Scientist: The target is a phage tail terminator family protein from Apilactobacillus: MLLELINSKLVDIFGENITIYRENVKAGFEEPAFFVPSSSIKSKPLLNKVYNIVYSCQVIYFPRPDHVNDDIESTELDLTFNFLDLKDYTVHNREFTKSDDALVFTFDIYGWVNPNKEGTKMKNLAN

The starting minibinder is: DRERAEALADELVEYPDDSEIRSNALAEMALVLYKMYREMGGAGMSLGEYLNKNMRELIEAARRRRRRRQ

A model of the two together, with the target as the first chain:
Amino acid sequence: MLLELINSKLVDIFGENITIYRENVKAGFEEPAFFVPSSSIKSKPLLNKVYNIVYSCQVIYFPRPDHVNDDIESTELDLTFNFLDLKDYTVHNREFTKSDDALVFTFDIYGWVNPNKEGTKMKNLAN
Amino acid sequence: DRERAEALADELVEYPDDSEIRSNALAEMALVLYKMYREMGGAGMSLGEYLNKNMRELIEAARRRRRRRQ
């Protein structure tokens, strides 16, 4: 679900023709492309009254090969101004790193997971 | 570079149920392979073909190495 929101947001920002690669996908594709692995999300519990989970997400961008620095700079700006939310979630702690002519984009999503696997306590978790 | 990718593949195969290790290993393998692809000029194969082929080969080789150690 969160991966689908990430993919959809990238399409919204960059258009339907942008390539988004995940591992094990059949494709002859060329740069530019985003790499969003199926398990690019790390989840950790939080000791917080508003949110009880944080998702740490990673997206990699392989730029146009003949305009690497300009494409990375332009893509970073587009993400900075437009990658602000994923549906009802706010995007936090956005960071950009260049690694061997690829752009690594990381960010956090805070959420609440209802721990209602205890049948008798389901109603109490809603208050 | 190739040795680094092989080490990441070994880690991936050793801990197949750990989503954090799997995600980190796949991302880093892709970055290493992308660097190698760029250094070779890339003329004979698309990036997608290169990544799919080399990730599969690295993982298969790592599985063979693990089996031999056991």
């Amino acid at each position: 679900m969160l991966l689908e929101l990430i993919n959809s947001k990238l399409v919204d920002i960059f258009g339907e023709n942008i390539t988004i690669y995940r591992e094990n996908v059949k494709a002859g594709f060329e740069e530019p492309a985003f790499f969003v692995p199926s398990s690019s999300i790390k989840s950790k519990p939080l000791l917080n009254k508003v949110y009880n989970i944080v998702y740490s997400c990673q997206v990699i961008y392989f730029p146009r090969p003949d305009h690497v620095n300009d494409d990375i700079e332009s893509t970073e700006l587009d993400l900075t101004f437009n990658f602000l939310d994923l549906k009802d979630y706010t995007v936090h702690n956005r960071e950009f790193t260049k690694s061997d002519d690829a752009l690594v984009f990381t960010f956090d999503i805070y959420g609440w997971v209802n721990p209602n696997k205890e049948g008798t306590k389901m109603k109490n978790l809603a208050n | 570079d190739r040795e680094r990718a092989e080490a990441l593949a070994d880690e991936l195969v050793e801990y197949p149920d750990d989503s954090e290790i799997r995600s980190n290993a796949l991302a880093e393998m892709a970055l290493v392979l992308y660097k190698m692809y760029r250094e070779m000029g890339g003329a004979g194969m698309s990036l997608g073909e290169y990544l799919n082929k080399n990730m599969r080969e690295l993982i298969e080789a790592a599985r063979r190495r693990r089996r031999r150690r056991q």

All structures and binding effects here are computed predictions, not laboratory measurements.

What does R22→H/G48→E do, in the binder's second and third helices?

Colleague: It is predicted to be severely damaging. Binder R22 only grazes the target, while G48 makes a backbone-to-backbone hydrogen bond with target F29. The variant has no reliable placement. Such a close backbone approach may leave no room for glutamate, though the two mutations can't be separated. The starting design stays.

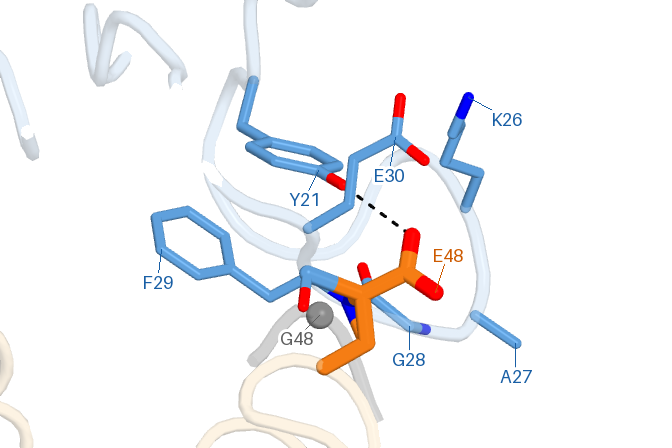
G48→E near target G28, F29 and E30, with the old side chain gray, the new one orange and target residues blue. Throughout, dashed lines are the polar contacts of just the one model drawn; the description keeps to bonds found in a majority of the models.

Scientist: And L51→V, in helix 3?

Colleague: That is predicted to destabilize the complex greatly, and is dropped. The leucine rests against target Y21 and F62. Valine is also hydrophobic but a carbon shorter, so it probably can't reach both rings, and no dependable binding mode emerges.

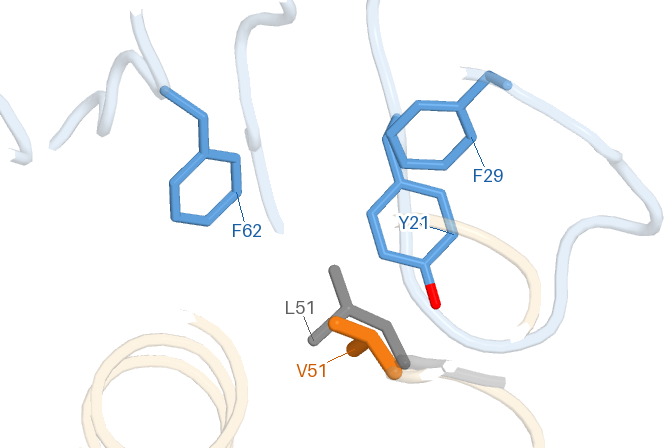
L51→V, overlaid on the earlier design's pose, with target Y21, F29 and F62.

Scientist: What about Y34→D, in helix 2?

Colleague: It is predicted to be highly deleterious. The tyrosine lies against target F62, D101 and A102 and hydrogen-bonds to the D101 backbone. With aspartate, the binder's position becomes uncertain. Losing the ring likely costs packing, and a negative charge seems ill suited beside D101. Tyrosine stays.

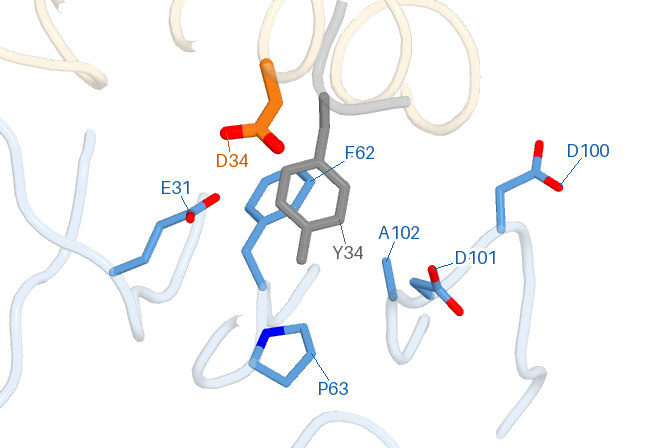
Y34→D with target F62, D101 and A102.

Scientist: How does L31→M fare, on the same helix?

Colleague: The mutation is predicted to be damaging, though less so than the previous ones. Binder L31 meets target I60 and V104, a hydrophobic patch. Methionine is longer and more flexible, and may fit less snugly, but the variant can't be placed well enough to tell. The start remains the best design so far.

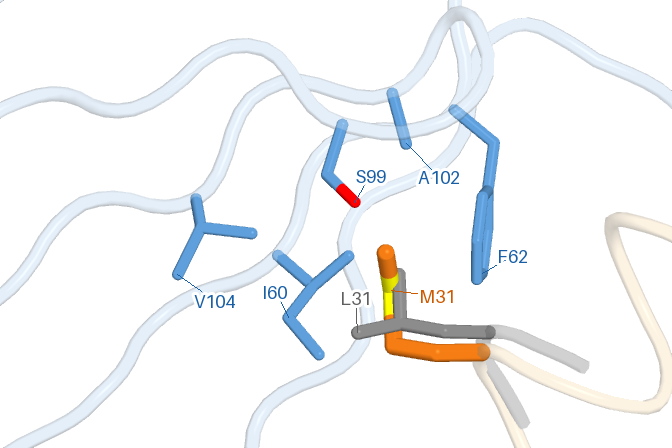
L31→M with target I60, S99 and V104.

Scientist: What happens with M55→W, in helix 3?

Colleague: This is predicted to be advantageous, and is carried forward. Methionine brushes target Y21 and F35, and tryptophan only brushes E23, so its own contacts don't explain the gain. Elsewhere, binder L26 now meets target P37, and binder L31 meets target S99, suggesting that the larger side chain adjusts how helix 2 sits.

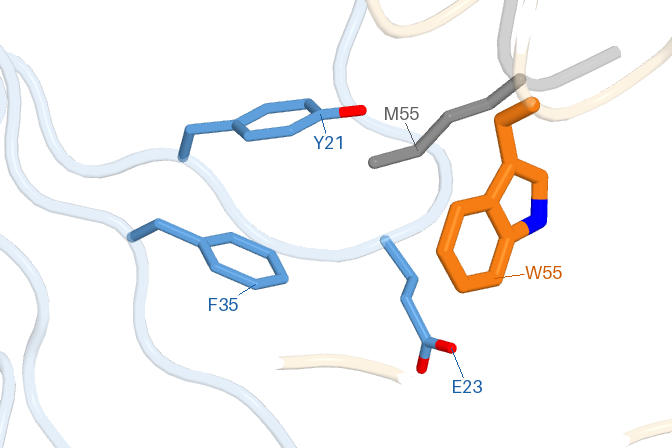
M55→W with target Y21, E23 and F35.

Scientist: And S46→T/N52→E, in helix 3 and the loop before it?

Colleague: Together they are predicted to stabilize the complex. In the loop, threonine keeps serine's hydrogen bond to the target F29 backbone and adds contact with E30, perhaps through its extra methyl group. Binder N52 leans on target Y21 and hydrogen-bonds to it and to the V25 backbone, whereas glutamate finds no lasting partner. Binder L51 also loses Y21. The contacts don't clearly explain a gain despite these losses, and neither mutation can be credited alone. Both join W55 in the best design so far.

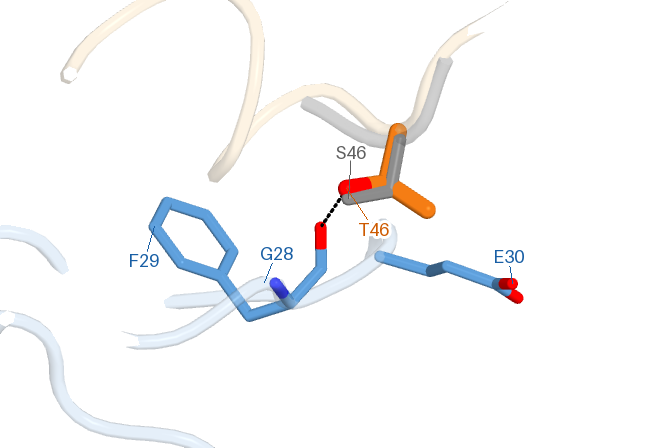
S46→T with target G28, F29 and E30.

Scientist: What does Y34→V do?

Colleague: Valine is predicted to be deleterious, and isn't kept. It still touches target F62 but gives up D101 and A102, including the backbone hydrogen bond. Binder R38 switches its salt bridge from target D101 to E31, and binder T46 loses its bond to target F29. Despite some new packing elsewhere, valine seems too short to hold the D101 loop.

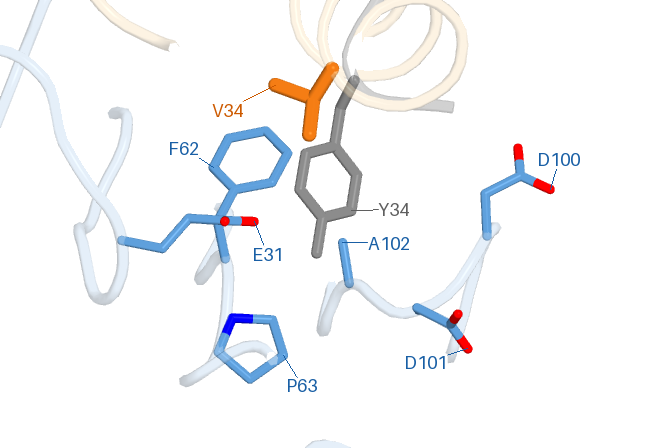
Y34→V with target E31, F62, D101 and A102.

Scientist: How about A27→E/L31→V, a turn apart in helix 2?

Colleague: The pair is predicted to be very damaging, so neither is retained. Binder A27 sits lightly against target F35, P37, Q58 and I60, while L31 contacts target I60, S99 and V104. No convincing complex forms in the model. Glutamate may bury a charge, valine may leave a gap, or both.

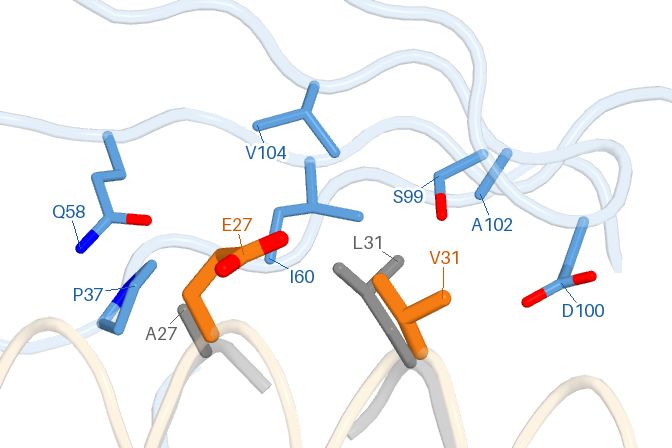
A27→E/L31→V with target P37, Q58, I60 and V104.

Scientist: And L26→Q, also in helix 2?

Colleague: It is predicted to be beneficial. Leucine lies against target E23, a charged partner for a greasy side chain. Glutamine instead hydrogen-bonds to both the backbone and side chain of target S38, so a polar group appears to suit this spot. Binder R22 also gains a hydrogen bond to S38, and binder W55 settles onto target F35. Q26 enters the best design so far.

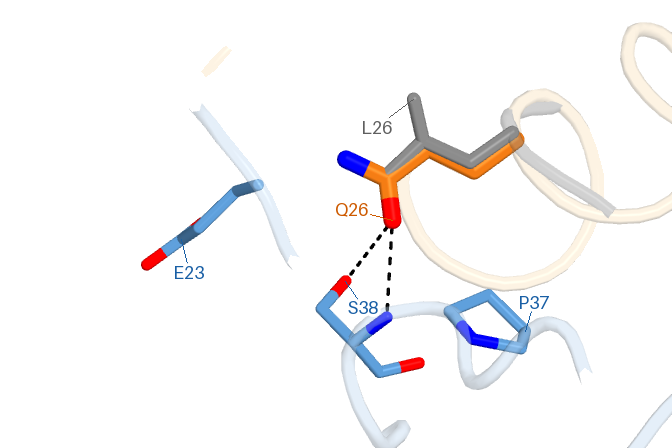
L26→Q with target E23, P37 and S38.

Scientist: What comes of Y34→E/L47→I, in helices 2 and 3?

Colleague: They are predicted to destabilize the complex sharply, and are discarded. Binder Y34 spans target F62 and the D101 loop, and binder L47 nestles against target F29, E31 and F62. The variant has no trustworthy placement. Glutamate may share aspartate's drawbacks at 34, and isoleucine branches closer to the backbone than leucine, but their separate effects are unknown.

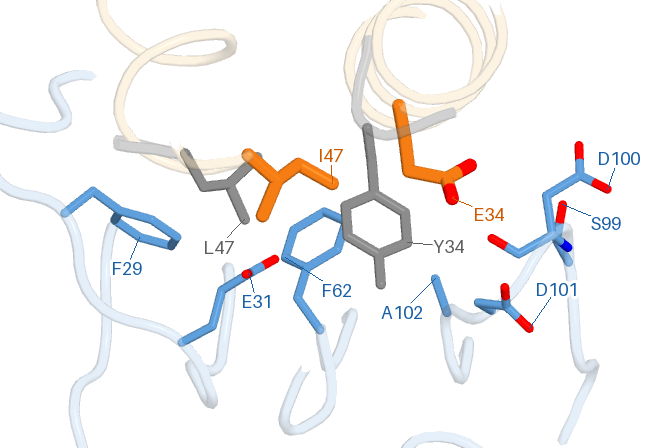
Y34→E/L47→I with target F29, E31, F62 and D101.

Scientist: And A27→W/L31→Y?

Colleague: This variant is predicted to be strongly deleterious, and is set aside. Alanine already skims target P37, Q58 and I60, and leucine lies against I60, S99 and V104. Two large aromatic side chains plausibly crowd the helix off this surface, although the modelled arrangement is too uncertain to show it.

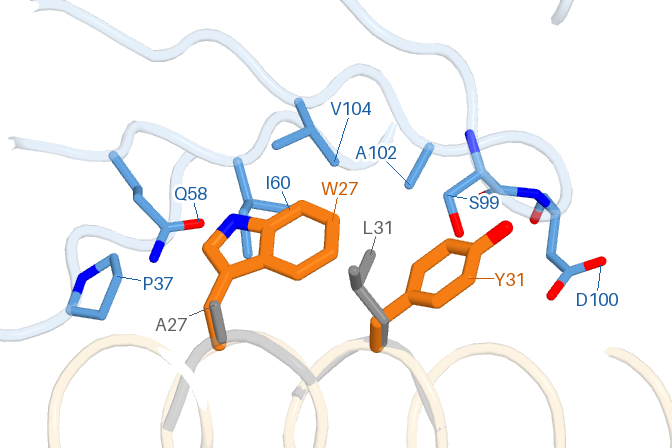
A27→W/L31→Y, overlaid on the earlier design's pose, with target P37, Q58, I60 and V104.

Scientist: What about K35→I, further along helix 2?

Colleague: Isoleucine is predicted to be damaging, so lysine stays. Both side chains touch target D100, but binder L31 loses target S99. Lysine's positive charge may suit the acidic loop, though it makes no salt bridge, so the contacts offer only a partial explanation.

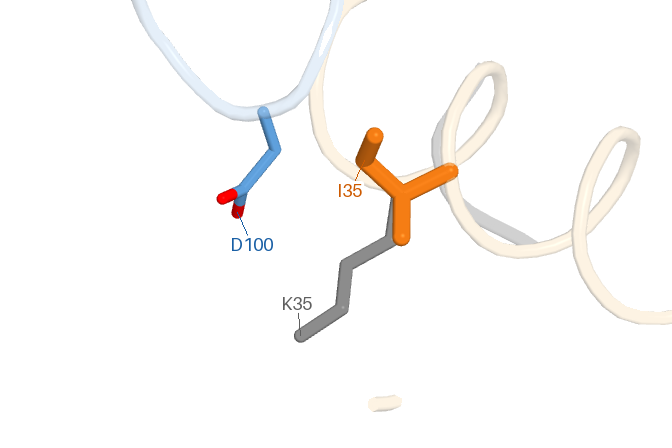
K35→I with target D100.

Scientist: How does G48→W fare?

Colleague: It is predicted to destabilize the complex severely, and is not adopted. Tryptophan reaches target Y21 and K26, but glycine's backbone bond to F29 disappears. Binder T46 loses target F29 and E30, and binder L47 loses F29 too. The added bulk appears to pry the binder away from this target loop.

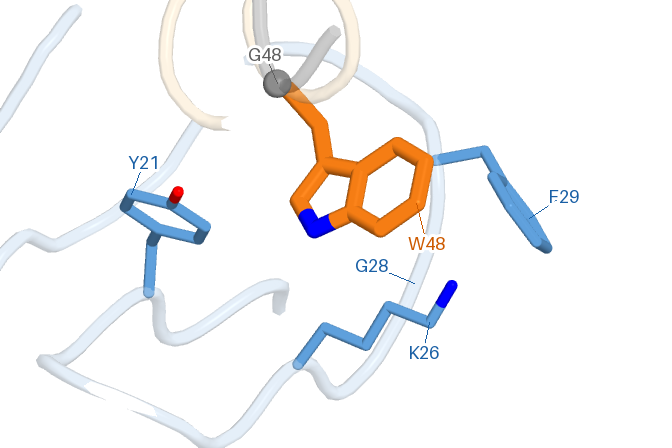
G48→W with target Y21, K26, G28 and F29.

Scientist: And R22→T/Y34→R, both in helix 2?

Colleague: The combination is predicted to be highly damaging. Threonine only grazes target S38, where arginine makes a hydrogen bond. Binder R34 keeps contact with target F62, forms a salt bridge with E31, and bonds to the D100 and D101 backbones. However, binder S23 loses its hydrogen bond to target Q58, and binder L31 loses target S99 and V104. The new polar contacts may come at the expense of the helix's seating. Neither mutation can be blamed alone, and neither is kept.

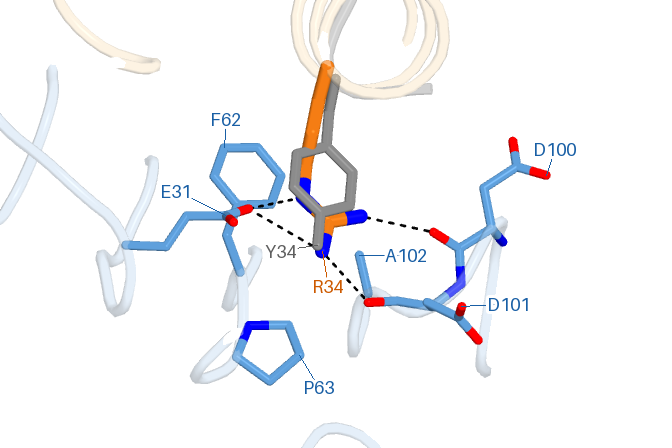
Y34→R with target E31, F62, D100 and D101.

Scientist: What does G48→I do?

Colleague: It is predicted to be very deleterious. Isoleucine touches target T19, Y21 and A33, but the backbone bond to F29 goes, as do the links from binder T46 and L47 to that residue. This echoes tryptophan and fits the earlier glutamate variant: having no side chain is probably what lets the backbones meet. Glycine stays.

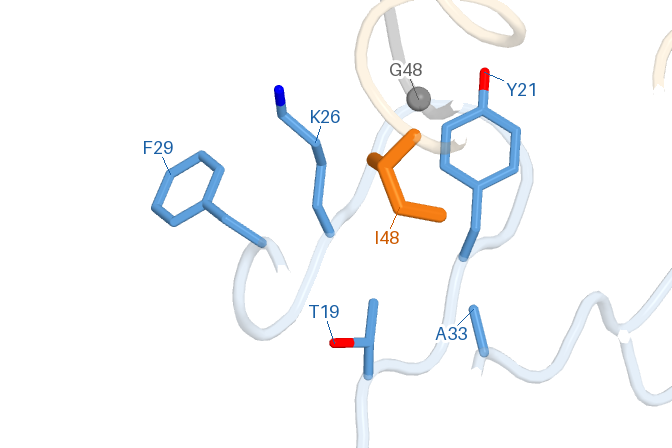
G48→I with target T19, Y21, F29 and A33.

Scientist: And S23→T/L31→W, in helix 2?

Colleague: These are predicted to destabilize the complex greatly, and are dropped. Serine lies against target S40 and hydrogen-bonds to Q58 and the S38 backbone, while leucine covers the I60 and V104 patch. The variant finds no credible position. Tryptophan may be too bulky, and threonine's methyl may disturb serine's bonding geometry, but the pair doesn't distinguish these causes.

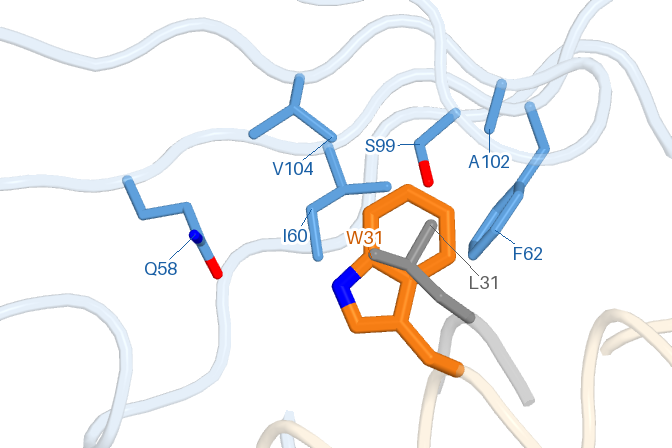
L31→W with target I60, F62, S99 and V104.

Scientist: Which design is best overall?

Colleague: The one carrying L26→Q/S46→T/N52→E/M55→W, a set predicted to be highly advantageous over the start, with a confidently modelled interface. Its sequence is: DRERAEALADELVEYPDDSEIRSNAQAEMALVLYKMYREMGGAGMTLGEYLEKNWRELIEAARRRRRRRQ

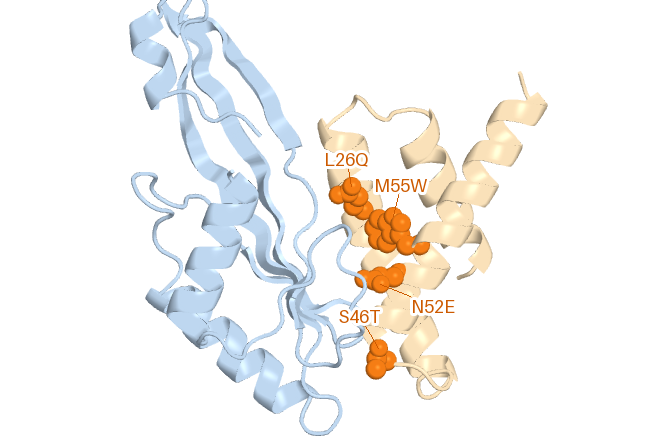
The whole final complex, with the target pale blue, the binder pale orange and side chains that differ from the start as orange spheres.

Scientist: So what does this target want from a binder?

Colleague: The predictions favor a helix 2 that begins polar, with R22, S23, N24 and Q26 hydrogen-bonding around target S38 and Q58. Further along, they favor small A27 and A30, leucine at 31 against target I60 and V104, and tyrosine at 34 between target F62 and the D101 backbone. Positive K35 and R38 face the target's acidic D100 and D101.

Around helix 3, they favor T46, L47 and G48 hugging the target's F29 loop, with leucine at 51 and tryptophan at 55, although T46 is supported only together with E52. They disfavor adding a side chain at 48, reshaping L31, shortening L51, replacing K35 with isoleucine, or trading Y34 for a small or acidic residue. In these models, extra contacts tend not to pay when they cost the backbone hydrogen bonds to target F29.